Substitutions in a minibinder against a YubB ferredoxin-like domain-containing protein

The target was a YubB ferredoxin-like domain-containing protein from Bacillota.

Target sequence: MKNCFIEFIINNSERFDMLQNMFKLLKEEKEIDLIDFRDSKWFDFFDEESLMSFWWPTEQDIKEYNKLWNESSFINRFFDPRLNKKWDFESMLYAFKNGEYELVSCERVDKHVGRIEYYPFSWPYGGSEVFKALIESYGFMITKEEV

Starting binder sequence: DPPNPFRIMKRLFGPFARLASVADAETFAEIQEIFSDAESDGYQPTAEEIAAVLAVFLERAAAQ

Backbone model:
């Protein structure tokens, strides 16, 4: 397998620094299996607006989701748009903790272009969707993906 | 730690979408049967167990 990457437009340098610091700590803790996806320290890498880009389900939201899930056949769950909510914060961290890939780098490759690189251990490595969710939570627009 | 349904969806939506782009209806029926049997017995598979099954089918689709 080769390194995969996602490129995006940097429209805010402070937010890119936050993303880069978040990625660095994710990489360090993933390597030693230390990620605690319920730890509030991860909030510190986001400003208020970027945190609000995630779904923050209530207990009622969770109950309704679980009911719909249990009433659906396995295959239909993945085709039902009501079950395809945007990412909640905790599930993003859970996905990084458990994804079958190595986090490689998050760098500025041009004045307004950032790139995240990762190395998948196997196909399918848990999907690239979580990297896109992380990038987009800072308001960056994805422009290129190499899988 | 038993997975909640939302995390199963998020963990697996990408791999599943890739499978949907290359697999036929018979493949989806086979996957459905595997997990229907488990759920009928009251067993809720983990996201990792589901991913392992999907990987087999993705490799089969890639080999064709």
């Amino acid at each position: 397998m080769k390194n995969c990457f996602i490129e995006f437009i940097i429209n805010n340098s402070e937010r890119f620094d936050m993303l880069q610091n978040m990625f660095k700590l994710l990489k360090e803790e993933k390597e030693i299996d230390l990620i605690d996806f319920r730890d509030s320290k991860w909030f510190d890498f986001f400003d208020e607006e970027s945190l609000m880009s995630f779904w923050w389900p209530t207990e009622q939201d969770i109950k309704e989701y679980n009911k719909l899930w249990n009433e659906s056949s396995f295959i239909n769950r993945f085709f039902d748009p009501r079950l395809n909510k945007k990412w909640d914060f905790e599930s993003m961290l859970y996905a990084f903790k458990n994804g079958e890939y190595e986090l490689v780098s998050c760098e500025r490759v041009d004045k307004h272009v950032g790139r995240i690189e990762y190395y998948p251990f196997s196909w399918p490595y848990g999907g690239s969707e979580v990297f896109k969710a992380l990038i987009e939570s800072y308001g960056f627009m994805i422009t290129k993906e190499e899988v | 730690d038993p997975p909640n349904p939302f995390r199963i969806m998020k963990r697996l939506f990408g791999p599943f979408a890739r499978l949907a782009s290359v697999a036929d209806a018979e493949t989806f029926a086979e996957i459905q049967e595997i997990f229907s049997d488990a759920e009928s017995d009251g067993y809720q598979p983990t996201a990792e167990e589901i991913a392992a099954v999907l990987a087999v089918f993705l490799e089969r689709a890639a080999a064709q």

All structures and binding effects described here were predicted by computation, and none was measured experimentally.

The starting binder served as the parent sequence for I31N, in its second helix, where I31 lay against target F74 and I75. This substitution was predicted to diminish binding. The variant could not be placed reliably on the target, but a polar amide was probably a poor replacement for a hydrocarbon beside two nonpolar side chains.

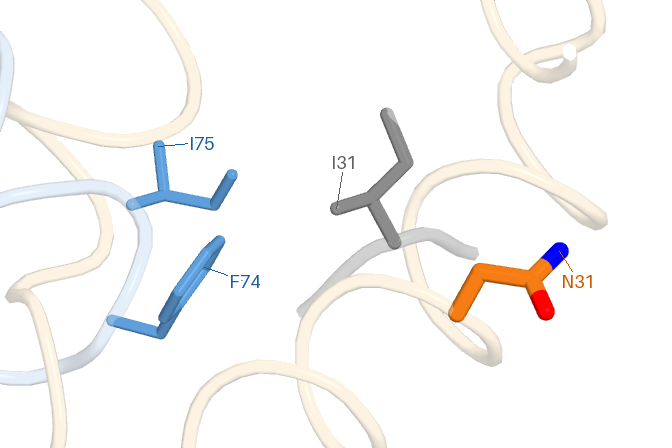
Binder I31N overlaid on the parent pose, with the old side chain in gray, the new one in orange and target F74 and I75 in blue. The close-ups each come from a single predicted structure, whose polar contacts are dashed; the text follows the consensus of the predictions, so the two can differ.

Q32R changed the neighboring binder glutamine, which touched target F74 and I75 and hydrogen-bonded to their backbone. Predicted binding was greatly diminished, and no dependable bound structure emerged. Arginine is longer and positively charged, and its side chain donates hydrogen bonds without accepting them, so it may have been unable to reproduce those backbone interactions.

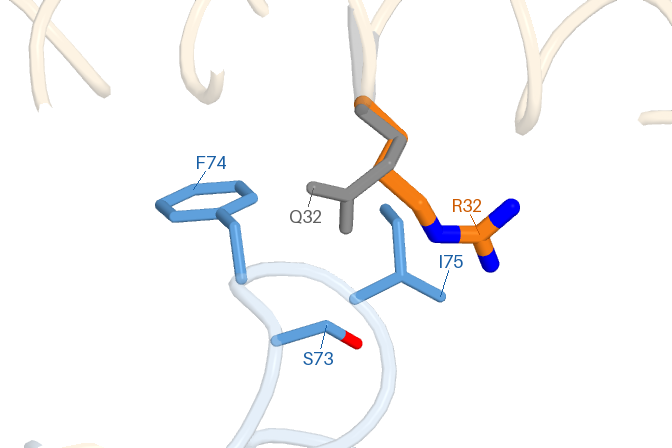
Binder Q32R overlaid on the parent pose beside target S73, F74 and I75.

In the same binder helix, F28S removed a ring that rested on target I75. The change was predicted to diminish binding. The new contacts were uncertain, although a small, polar serine would presumably have covered much less of the isoleucine.

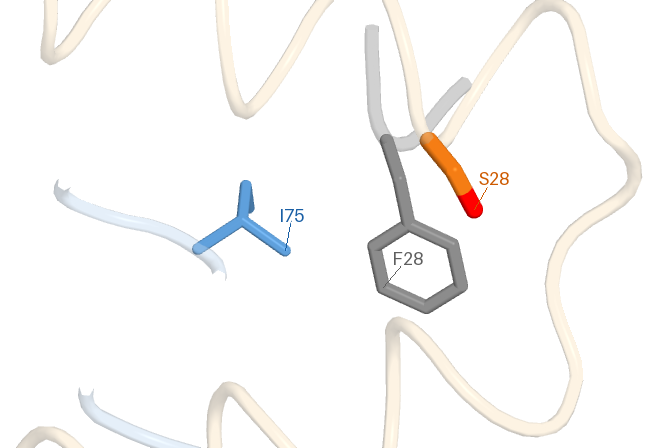
Binder F28S superimposed on the parent pose, with target I75.

Q32V/E59D replaced the binder glutamine that bonded to the backbone of target F74 and I75, and shortened a third-helix glutamate with no persistent target contact. Together, the substitutions diminished predicted binding and left the binder's placement unresolved. Valine cannot form side-chain hydrogen bonds, which offered a plausible explanation, but its effect could not be separated from that of E59D.

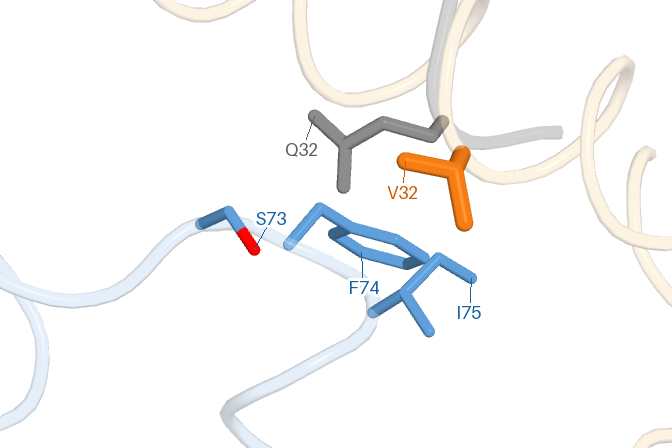
Binder Q32V overlaid on the parent pose near target S73, F74 and I75.

With Q32W, a large aromatic group took the place of the same glutamine next to target F74 and I75. Binding was predicted to diminish sharply. No trustworthy pose was obtained, but the result suggested that added nonpolar surface could not compensate for losing the amide, or that the indole was too bulky for the site.

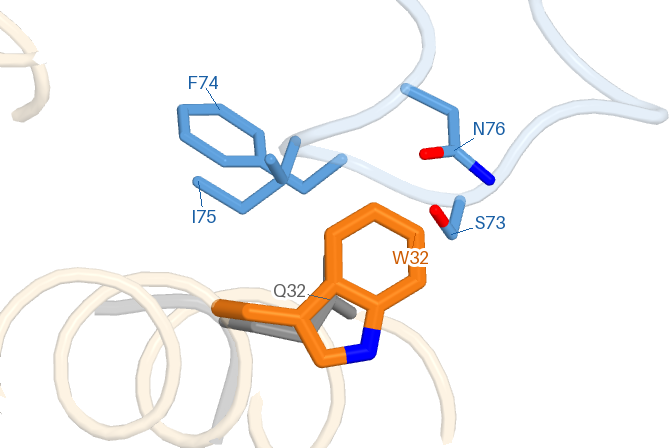
Binder Q32W superimposed on the parent pose, with target S73, F74, I75 and N76.

F6Y added a hydroxyl to a ring in the binder's first helix that sat among target W55, Y65, K85, D88 and S91. The substitution was predicted to diminish binding. Tyrosine kept those neighbors and formed hydrogen bonds to the backbone of target K86 and D88. Elsewhere, binder M9 and R18 gained contacts with target W69 and W123, respectively, while binder P15 lost target G126. These contacts did not explain the decline, though the new bonds may not have repaid the cost of stripping water from the hydroxyl.

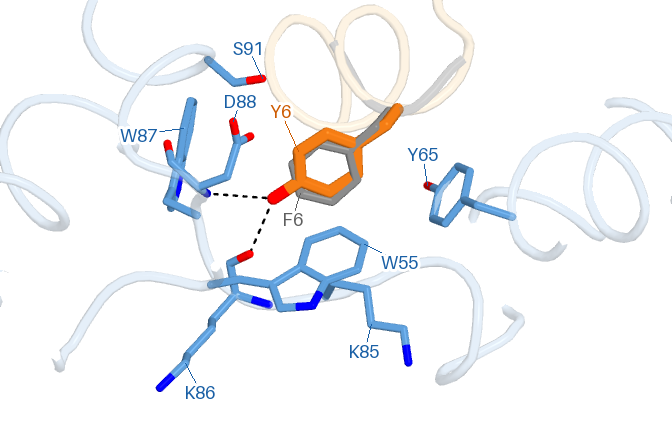
Binder F6Y among target W55, Y65, K85, K86, W87, D88 and S91.

In the binder's third helix, A55L enlarged an alanine that touched target P124. Predicted binding was essentially unchanged, and the parent sequence was retained. Leucine reached target W123 as well as P124, so the site appeared to have room for a larger side chain without rewarding it.

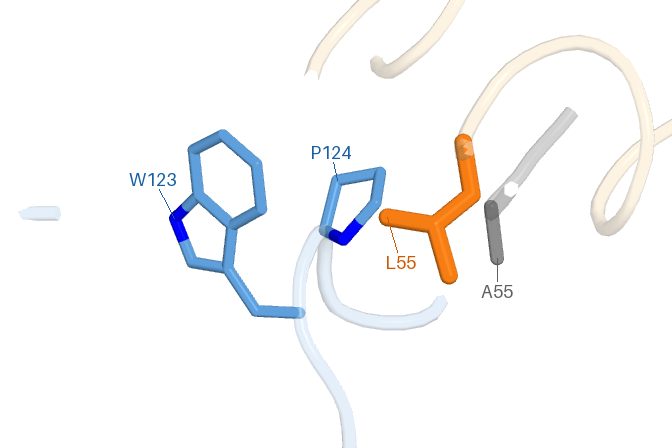
Binder A55L beside target W123 and P124.

Farther along that helix, E59W replaced the glutamate that lacked a steady partner on the target. This variant was predicted to diminish binding. Its bound arrangement was uncertain, and contacts offered no explanation. Trading a soluble, charged group for a large aromatic one may have been unfavorable in itself.

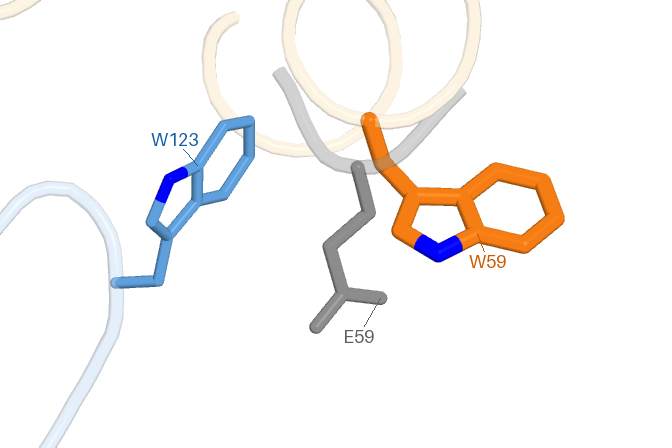
Binder E59W shown with target W123.

P15S exchanged a proline in the binder's first helix, in contact with target G126, for serine. It left predicted binding about the same and was not carried forward. Serine only grazed G126, suggesting that the original contact contributed little.

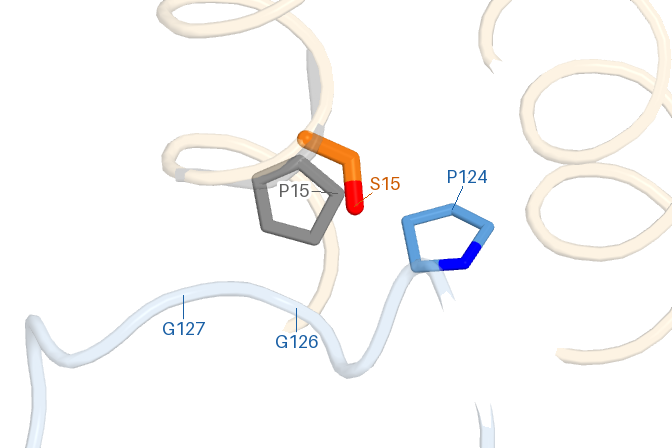
Binder P15S near target P124, G126 and G127.

Q32M put a flexible side chain of similar size where the binder's glutamine had bonded to the backbone of target F74 and I75. The substitution was predicted to diminish binding severely, and the complex could not be modelled with confidence. Because methionine has roughly the reach of glutamine but hydrogen-bonds poorly, the result pointed to a need for polar chemistry beyond a simple fit in size.

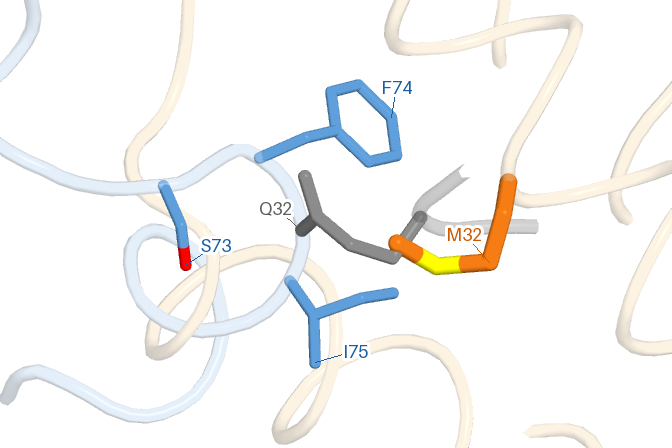
Binder Q32M overlaid on the parent pose beside target S73, F74 and I75.

Q32E converted that binder amide, next to target F74 and I75, into a carboxylate of nearly the same shape. It was predicted to boost binding, and the variant became the parent sequence. E32 preserved the packing and backbone bonds while also touching and hydrogen-bonding to target S73. Binder M9 gained contact with target W69 and binder A55 with target W123, whereas binder L58 lost target P124. A carboxylate is a strong hydrogen-bond acceptor, which probably suited the backbone NH groups and serine hydroxyl in this part of the target.

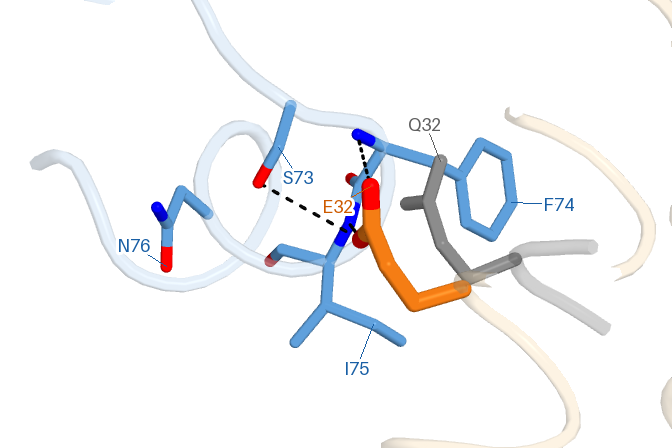
Binder Q32E with target S73, F74, I75 and N76.

On this parent sequence, F35R/A51L replaced a second-helix phenylalanine lying against target F74 and a third-helix alanine that just brushed target P124. The pair greatly diminished predicted binding, with no reliable pose to inspect. Placing a charge against F74 or crowding P124 could have been responsible, but neither substitution was examined alone.

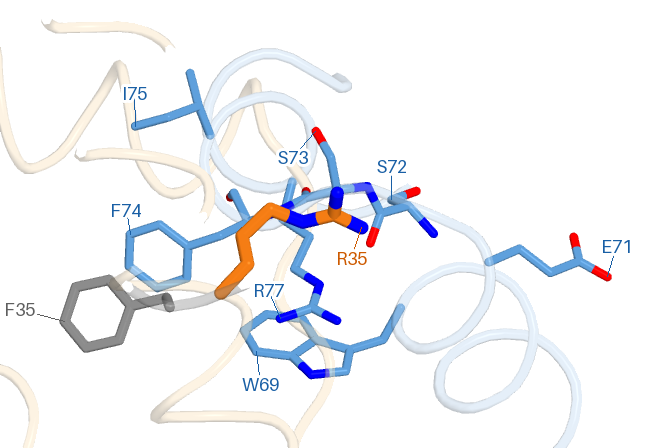
Binder F35R overlaid on the parent pose, with target residues including W69, F74, I75 and R77.

L58Y altered a leucine in the binder's third helix that now rested against target W123. A boost in binding was predicted, so Y58 joined E32 in the parent sequence. Tyrosine touched the same tryptophan, and no new partner accounted for the gain. Its flat ring may simply have matched the indole surface better.

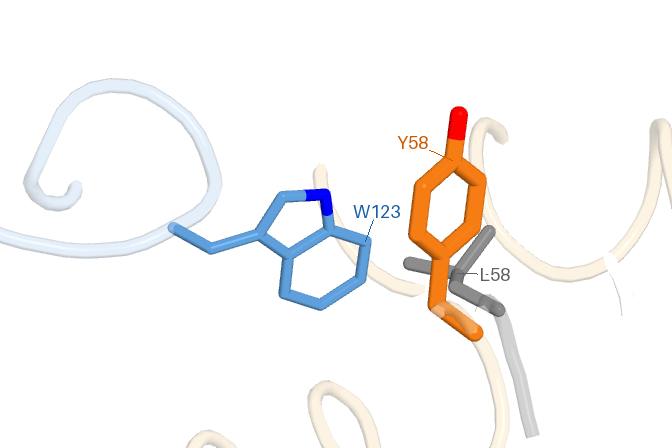
Binder L58Y beside target W123.

Near the start of the binder's first helix, P5W replaced a proline nestled against target Y65, N66 and W69. Binding was predicted to diminish drastically. The variant's position on the target was uncertain, but tryptophan was probably too large for a site that accommodated the compact proline ring. Losing proline's constraint on the backbone may also have mattered.

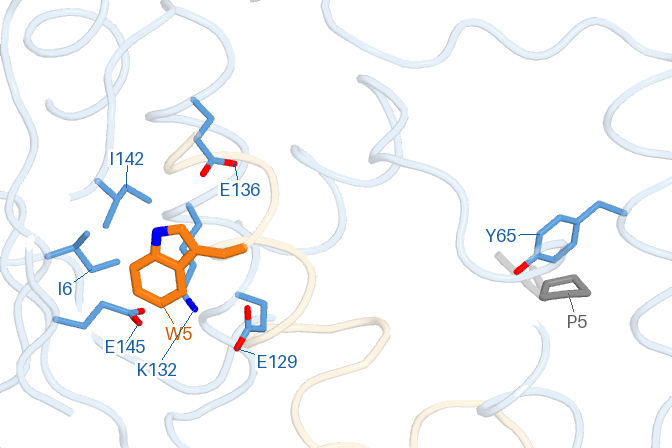
Binder P5W superimposed on the parent pose, with target residues including Y65, E129, K132 and E136.

E32I removed the binder carboxylate that hydrogen-bonded to target S73 and to the backbone of F74 and I75. This was predicted to diminish binding greatly. Isoleucine made none of those bonds and touched only target I75. Binder I31 also lost its contacts with target F74 and I75, and binder M9 shifted from target L83 to N84. The hydrogen bonds at position 32 therefore seemed to help hold the adjacent nonpolar packing in place.

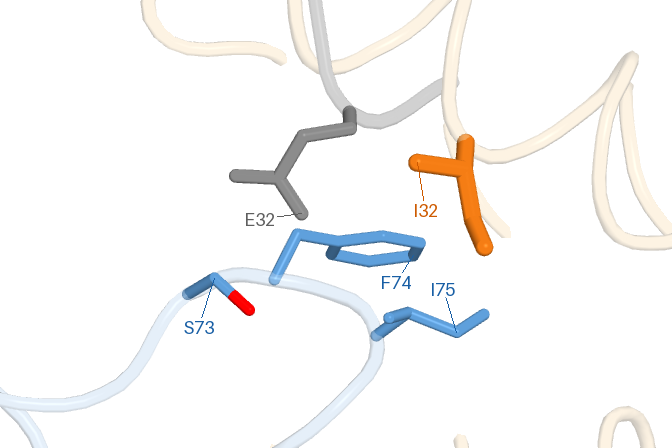
Binder E32I near target S73, F74 and I75.

M9Q/F13R changed two nonpolar residues in the binder's first helix, where M9 touched target W69, F78 and L83, and F13 touched target N84. The combination was predicted to boost binding greatly and was carried forward. Q9 stayed against target W69 and hydrogen-bonded to the backbone of target R77, while R13 formed a hydrogen bond with target N84 and a salt bridge with target E129. Binder I8, R11 and F28 gained contacts with target F78, G126 and F79, respectively. Binder R18 lost contact with target Y125, and binder E32 lost its hydrogen bond to target S73. Supplying partners for the target's polar groups probably helped, although the gain could not be assigned to either substitution alone.

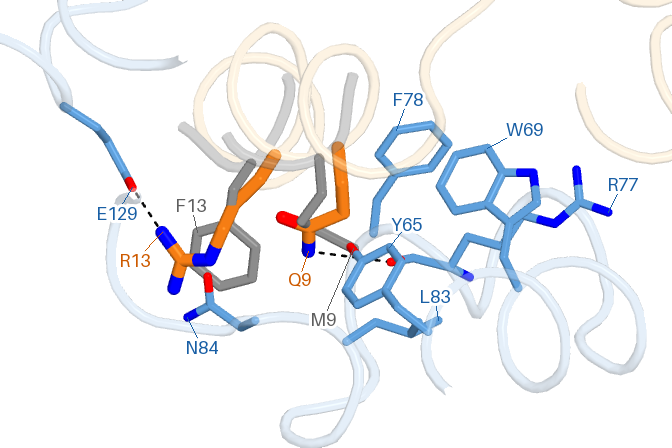
Binder M9Q/F13R with target residues including W69, R77, F78, N84 and E129.

The best design overall was M9Q/F13R/Q32E/L58Y, a combination predicted to boost binding greatly over the starting sequence.

Final binder sequence: DPPNPFRIQKRLRGPFARLASVADAETFAEIEEIFSDAESDGYQPTAEEIAAVLAVFYERAAAQ

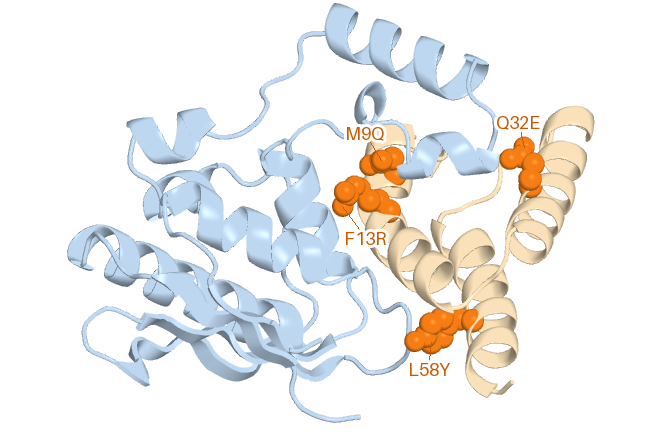
The whole final complex, with the target in pale blue, the binder in pale orange and the side chains changed by M9Q/F13R/Q32E/L58Y as orange spheres.

The predictions favored a binder that covered target F74, I75, F78 and F79 with nonpolar side chains, supplied here by binder I8, L12, F16, F28, I31, F35 and I50. Beside this patch, they favored a hydrogen-bond acceptor at binder position 32 facing the target backbone, with glutamate preferred to glutamine. In the first helix, they favored compact P5, phenylalanine over tyrosine at position 6, and the polar pair Q9 and R13 directed toward target R77, N84 and E129. In the third helix, tyrosine was preferred to leucine at position 58, against target W123. Modelled salt bridges from binder R7 and E39 to target E90 and R77, respectively, and hydrogen bonds from binder K10 to target N84 and K85 also spanned the interface, although these positions were never varied.

The predictions disfavored small polar residues at binder positions 28 and 31, nonpolar or positively charged residues at 32, tryptophan at 5 or 59, and the F35R/A51L pair. They tolerated serine at 15 and leucine at 55 without evident benefit, and additional contacts alone did not reliably boost predicted binding.